Side-chain substitutions in a minibinder against an EfeO-type cupredoxin-like protein

The target was an EfeO-type cupredoxin-like domain-containing protein from Pseudomonadota, possibly represented here by a single domain. The site comprised strand surfaces and adjoining loops, with a mixture of charged and nonpolar side chains.

Target sequence: MQFRITRLPIALVLASCAAMAQSATDNSFELTVQNHKFTPAPLTVPADTKIKITLHNQDQTTAEFTSDDIKGGKLVAGGKTASFFIGPLKAGTYEFYDEYHEDASKTQLIAK

Starting 64-residue minibinder: SVLEYAEENYMQYAPDEELEGLLAQAQAALAAGPETEEERERLEEMIESIRLIRERDAEKRARA

Here is the predicted structure of the unmutated complex.
């Protein structure tokens, strides 16, 4: 018997995969919030380039990376981890905090 | 796509009506069957992020 095939793949998949691969960067930094405090403090990152921050929320409640000077951020549920991008930032010192616990969490990011 | 929008825009600053639309688009994309596990994970993270933002914003409105 002859098997009639409607083959069908999707040639388009190739283009999509290539585009997705281009979005990865090497400038990744980890940040942890626990007891409403960020670690490391301060966080040092390179200036003048877009960076990825991975935020590990070790508290039970939602935490947020918030800054009056840095555009970007992320809300992360208790016990979860998520990533986001910031920058490029000019060399300098910036403040950030957890909007839910501003006074306890406020710290600095140093771009250099 | 809805993931490209999320990468190019800051959802934490968006009005709630925009977030509601983005949530619906991300949920529809997830239901349609993402082609890769990476895409599924990004959609699931986006959905969770939108829900958290909407909850924060609702709490702020309740304080006003």

All structures and binding effects described here were computed, and none was measured. The starting binder met the target through a loop near Gly72 of the target and through helix 3, which ran from the target's Lys74 past Leu75 to Glu64, Glu99 and Tyr100. Each variant was made from, and compared with, the parent sequence, meaning the best design up to that point.

(1) E45D improved predicted binding. In helix 3, Glu45 had formed a salt bridge with target Lys74 and touched target Ala82. The shorter aspartate kept only the bridge, while binder Gln12 gained a hydrogen bond to the backbone of target Phe65. The charge pair thus seemed more important than the Ala82 contact. E45D was carried forward.

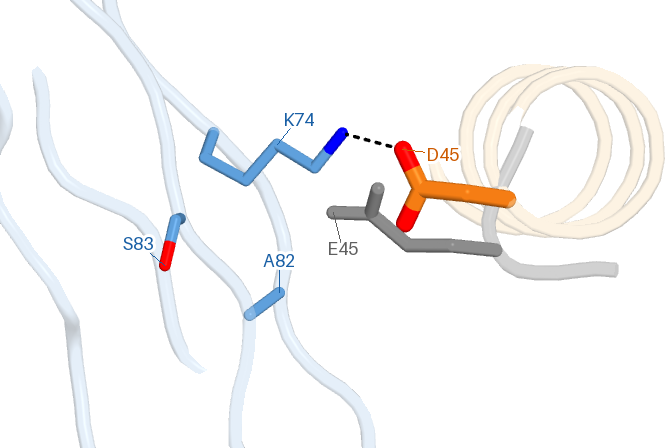
E45D with target Lys74, Ala82 and Ser83, showing the old side chain in gray, the new one in orange and target residues in blue. These views use one predicted model apiece and draw its polar contacts as dashes; a bond that most other predictions lack is treated as absent in the text.

(2) For R56A/E59D, predicted binding was much lower. Arg56, in helix 3, had bridged target Glu64 and Glu99 and lain against Leu75 and Tyr100, whereas binder Glu59 only grazed Tyr100. The variant could not be placed reliably on the target. Loss of the arginine was the likelier cause, although the pair did not separate the two effects.

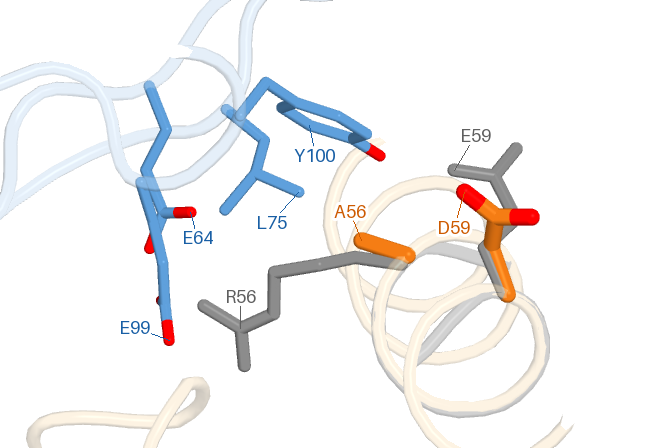
R56A/E59D laid onto the earlier design's pose, with target Glu64, Leu75, Glu99 and Tyr100.

(3) Under R56Q, modelled binding was far worse. Again no dependable pose emerged, this time from a change to Arg56 alone. Glutamine is polar but shorter and neutral, so it presumably could not replace a positive charge shared between the two target glutamates.

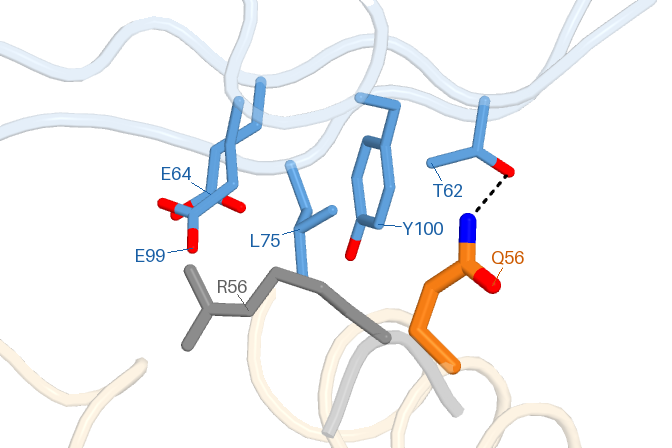
R56Q with target Thr62, Glu64, Leu75, Glu99 and Tyr100.

(4) Benchmarked against the parent sequence, Q12M ranked higher for predicted binding. In the binder loop, Gln12 had hydrogen-bonded to target Glu64 and the backbone of Phe65, Gly73 and Lys74, besides touching Gly73 and Leu75. Methionine gave up those bonds and nestled against Glu64, Gly73, Lys74 and Leu75. Flexible nonpolar packing apparently suited this spot better than polar bonds that compete with water. Q12M was retained.

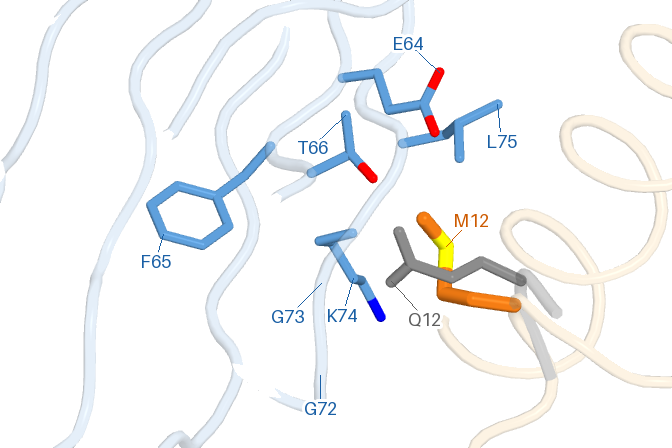
Q12M with target Glu64, Phe65, Gly73, Lys74 and Leu75.

(5) E7D sharply weakened predicted binding. Glu7, in helix 1, had only brushed target Phe85, and aspartate made no lasting contact. Binder Glu8 gained a salt bridge with target Lys74, while binder Met12 lost its contact with that lysine. These small changes did not readily explain so large a decline.

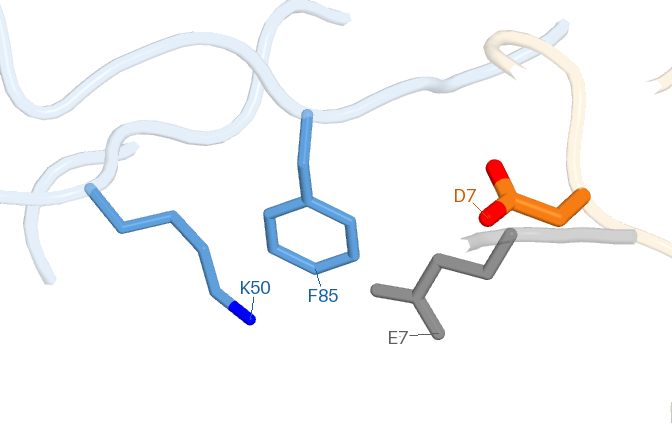
E7D with target Lys50 and Phe85.

(6) For M12E, computed binding was much lower. Glutamate still touched target Lys74 and Leu75 and hydrogen-bonded to the Leu75 backbone, but lost methionine's contacts with Glu64 and Gly73. Binder Tyr10 and Ile53 gained contacts, yet Arg56 parted from target Glu99 and Tyr100. A negative charge was probably ill suited to a partly nonpolar spot near target Glu64.

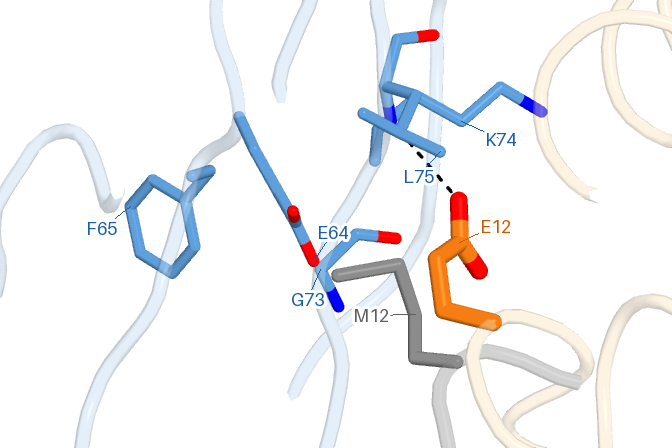
M12E with target Glu64, Phe65, Gly73, Lys74 and Leu75.

(7) Under L52R, predicted binding was far worse. Leu52, in helix 3, had rested on target Leu75, Val76 and Ala77, and the arginine variant had no reliable bound arrangement. This nonpolar patch probably offered little compensation for burying a long, charged side chain.

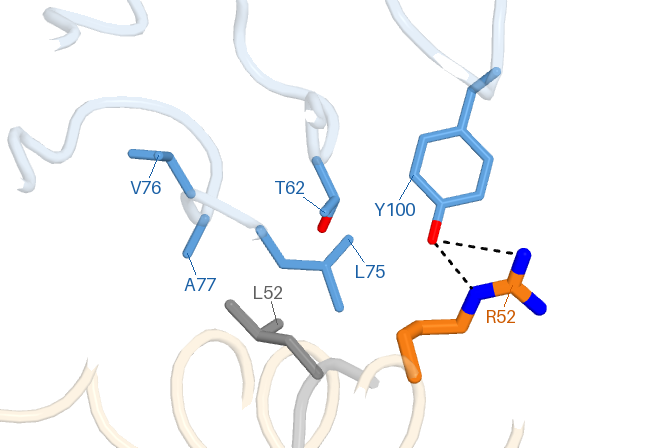
L52R with target Thr62, Leu75, Val76, Ala77 and Tyr100.

(8) The K60E variant ranked below the parent sequence for predicted binding. A salt bridge from helix 3 to target Glu99 gave way to two neighboring negative charges, and the binder shifted. Arg56 also lost its bridge to Glu99, and at target Lys74 binder Glu8 gained a bridge as Met12 lost contact. Repulsion from Glu99 was a plausible cause.

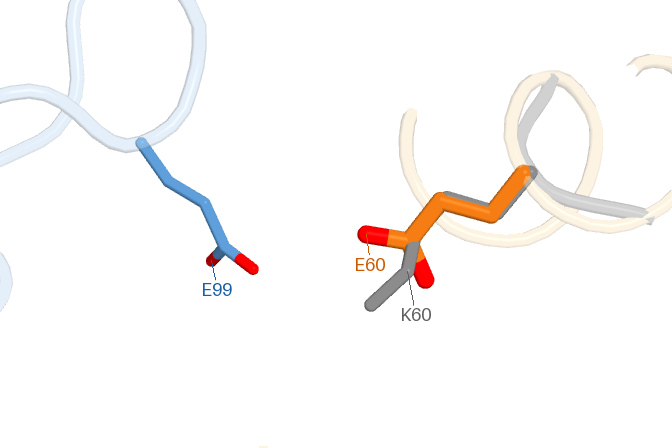
K60E with target Glu99, the old binder laid onto the new pose.

(9) E48A weakened computed binding. Glu48, in helix 3, had lightly touched target Ala77 and Lys80, and alanine made no persistent contact. A loose attraction to Lys80 may have been lost, but the contacts were too slight to establish this.

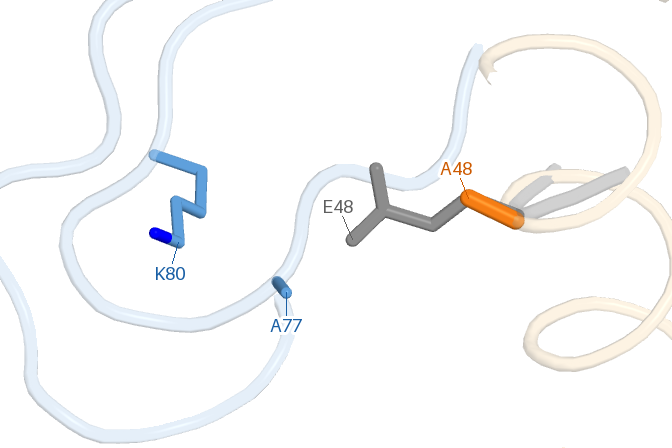
E48A with target Ala77 and Lys80.

(10) For D45Y/R56F, predicted binding was much lower. Aromatic rings replaced the binder charges that had paired with target Lys74 and with Glu64 and Glu99, and no credible pose was found. The result matched the earlier losses of Arg56, leaving the separate effect of D45Y unknown.

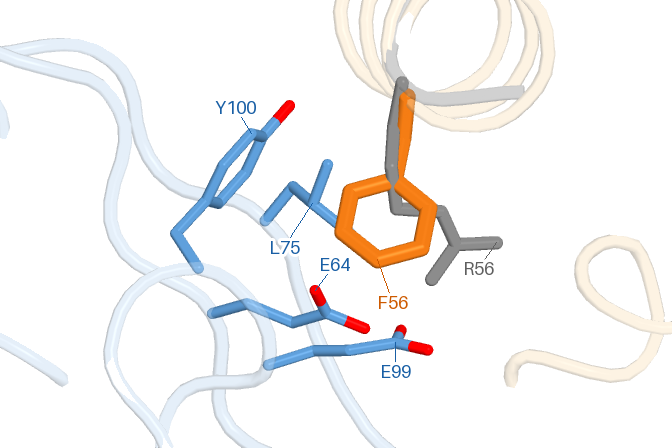
R56F, with the variant laid onto the earlier design's pose, and target Glu64, Leu75, Glu99 and Tyr100.

(11) Under I53W, modelled binding was far worse. Ile53, in helix 3, had made only marginal contact with target Leu75, and the tryptophan variant could not be positioned with confidence. The large indole may have crowded the interface or disturbed the binder's own packing.

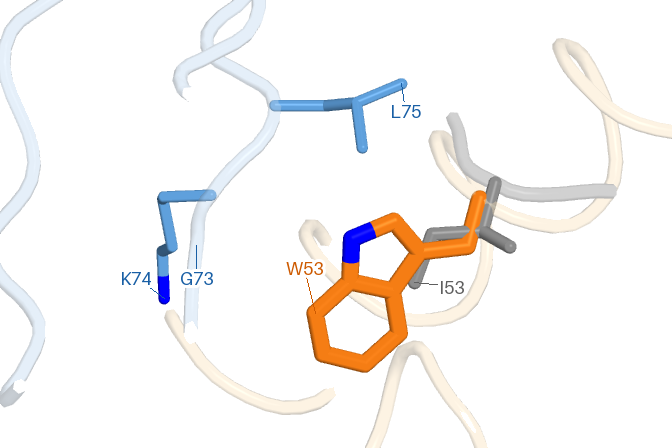
I53W with target Gly73, Lys74 and Leu75.

(12) Compared with the parent sequence, Y13T/E59W ranked higher for predicted binding. In the loop, Tyr13 had skimmed target Ile70 and Gly72, and threonine kept no regular contact. In helix 3, Trp59 lay against target Glu99 and Tyr100, where glutamate had merely grazed Tyr100. The pose shifted, adding packing of binder Ile53 on Leu75 and binder Lys60 on Glu99. The broader aromatic surface offered a likely explanation, but neither substitution was tested alone. Both were carried forward.

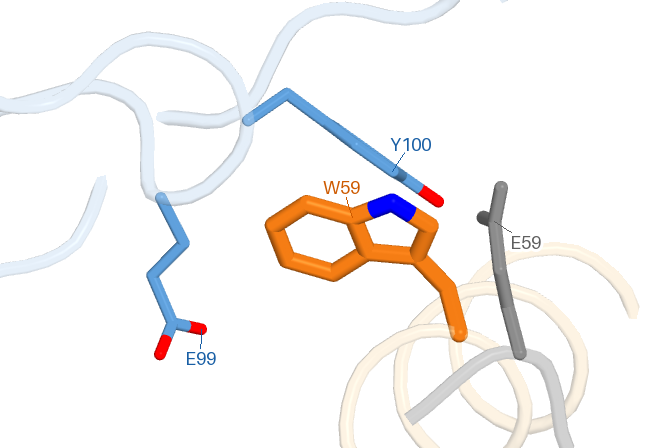
E59W with target Glu99 and Tyr100.

(13) E4F/E8I had essentially no effect on predicted binding. In helix 1, position 4 stayed clear of the target and position 8 remained at the fringe of target Gly73. The added nonpolar surface evidently found little to pack against, and the parent sequence was kept.

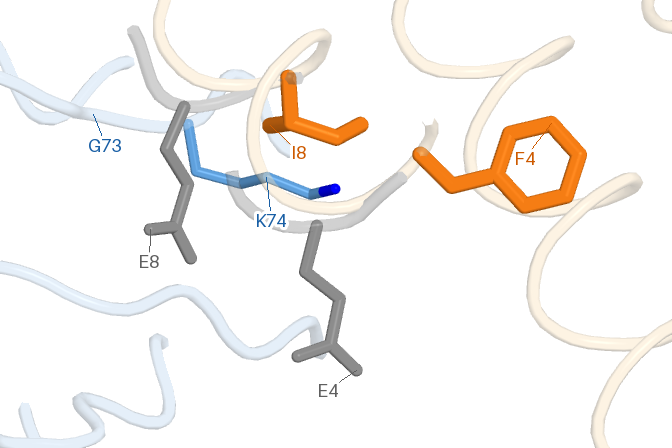
E4F/E8I with target Gly73 and Lys74, the old binder laid onto the new pose.

(14) For Y10N, predicted binding was higher. Loop residue Tyr10 no longer held any consistent target contact in the parent sequence, whereas asparagine settled against target Lys71. A smaller polar side chain may have fitted more easily beside this charged target loop. Y10N was adopted.

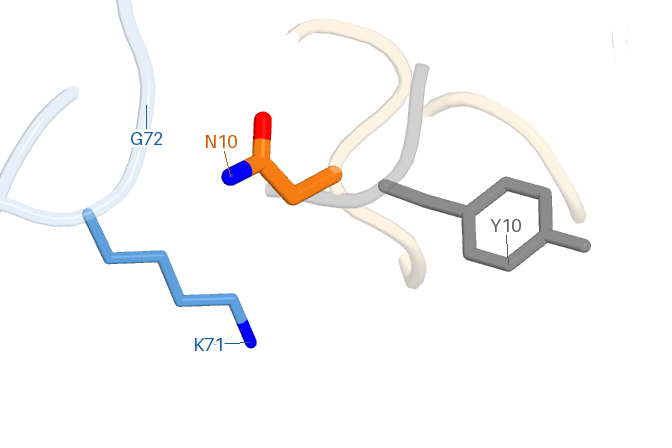
Y10N with target Lys71 and Gly72.

(15) Under R56W, computed binding was far worse. Tryptophan touched the same target residues as arginine, Glu64, Leu75, Glu99 and Tyr100, but formed neither salt bridge. Binder Lys60 also lost its hold on Glu99, although Leu52 regained contact with target Ala77. As with the other replacements of Arg56, the missing charge was the likely cost, and packing did not make up for it.

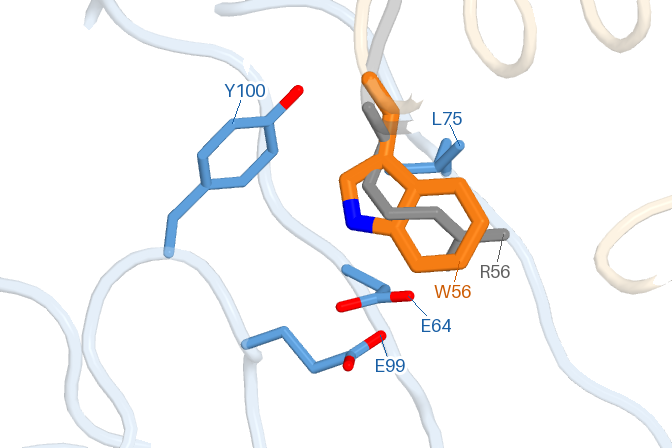
R56W with target Glu64, Leu75, Glu99 and Tyr100.

(16) The S49M variant ranked far below the parent sequence for predicted binding. Ser49, in helix 3, had hydrogen-bonded to target Lys74, whereas methionine lay against Lys74 and Leu75. Binder Asp45 lost its bridge to Lys74, and Leu52 lost contact with target Val76. The larger side chain probably disrupted the polar arrangement around the lysine.

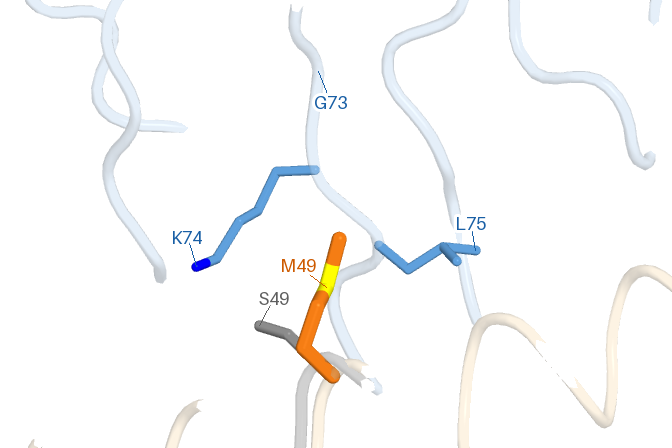
S49M with target Gly73, Lys74 and Leu75.

The best design overall was variant 14, carrying Y10N/Q12M/Y13T/E45D/E59W. Its predicted binding was far better than that of the starting design, and its interface was modelled with confidence.

Final sequence: SVLEYAEENNMMTAPDEELEGLLAQAQAALAAGPETEEERERLEDMIESIRLIRERDAWKRARA

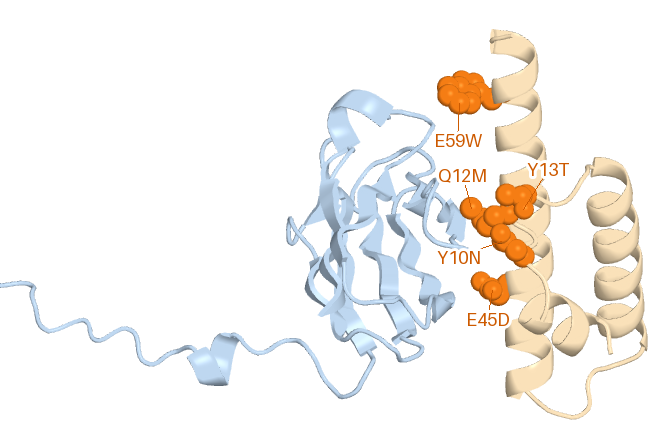
The whole final complex, with the target in pale blue, the binder in pale orange and side chains that differ from the start as orange spheres.

The predictions favored a binder that combined nonpolar packing around target Leu75 with matched charges on either side. Met12, Leu52 and Ile53 of the binder covered that leucine. On one side, the target's Glu64 and Glu99 called for arginine at binder position 56, supported by lysine at 60. On the other, target Lys74 was best served by a short acidic residue at 45 and a small hydrogen-bonding residue at 49. At the edges, asparagine at 10 suited target Lys71, and tryptophan at 59 against target Glu99 and Tyr100 was favored together with threonine at 13.

The predictions disfavored every tested replacement of Arg56, glutamate at 12 or 60, arginine at 52, and added bulk at 49 or 53. They also favored leaving the binder's Glu7 and Glu48 unshortened, although both made little contact with the target.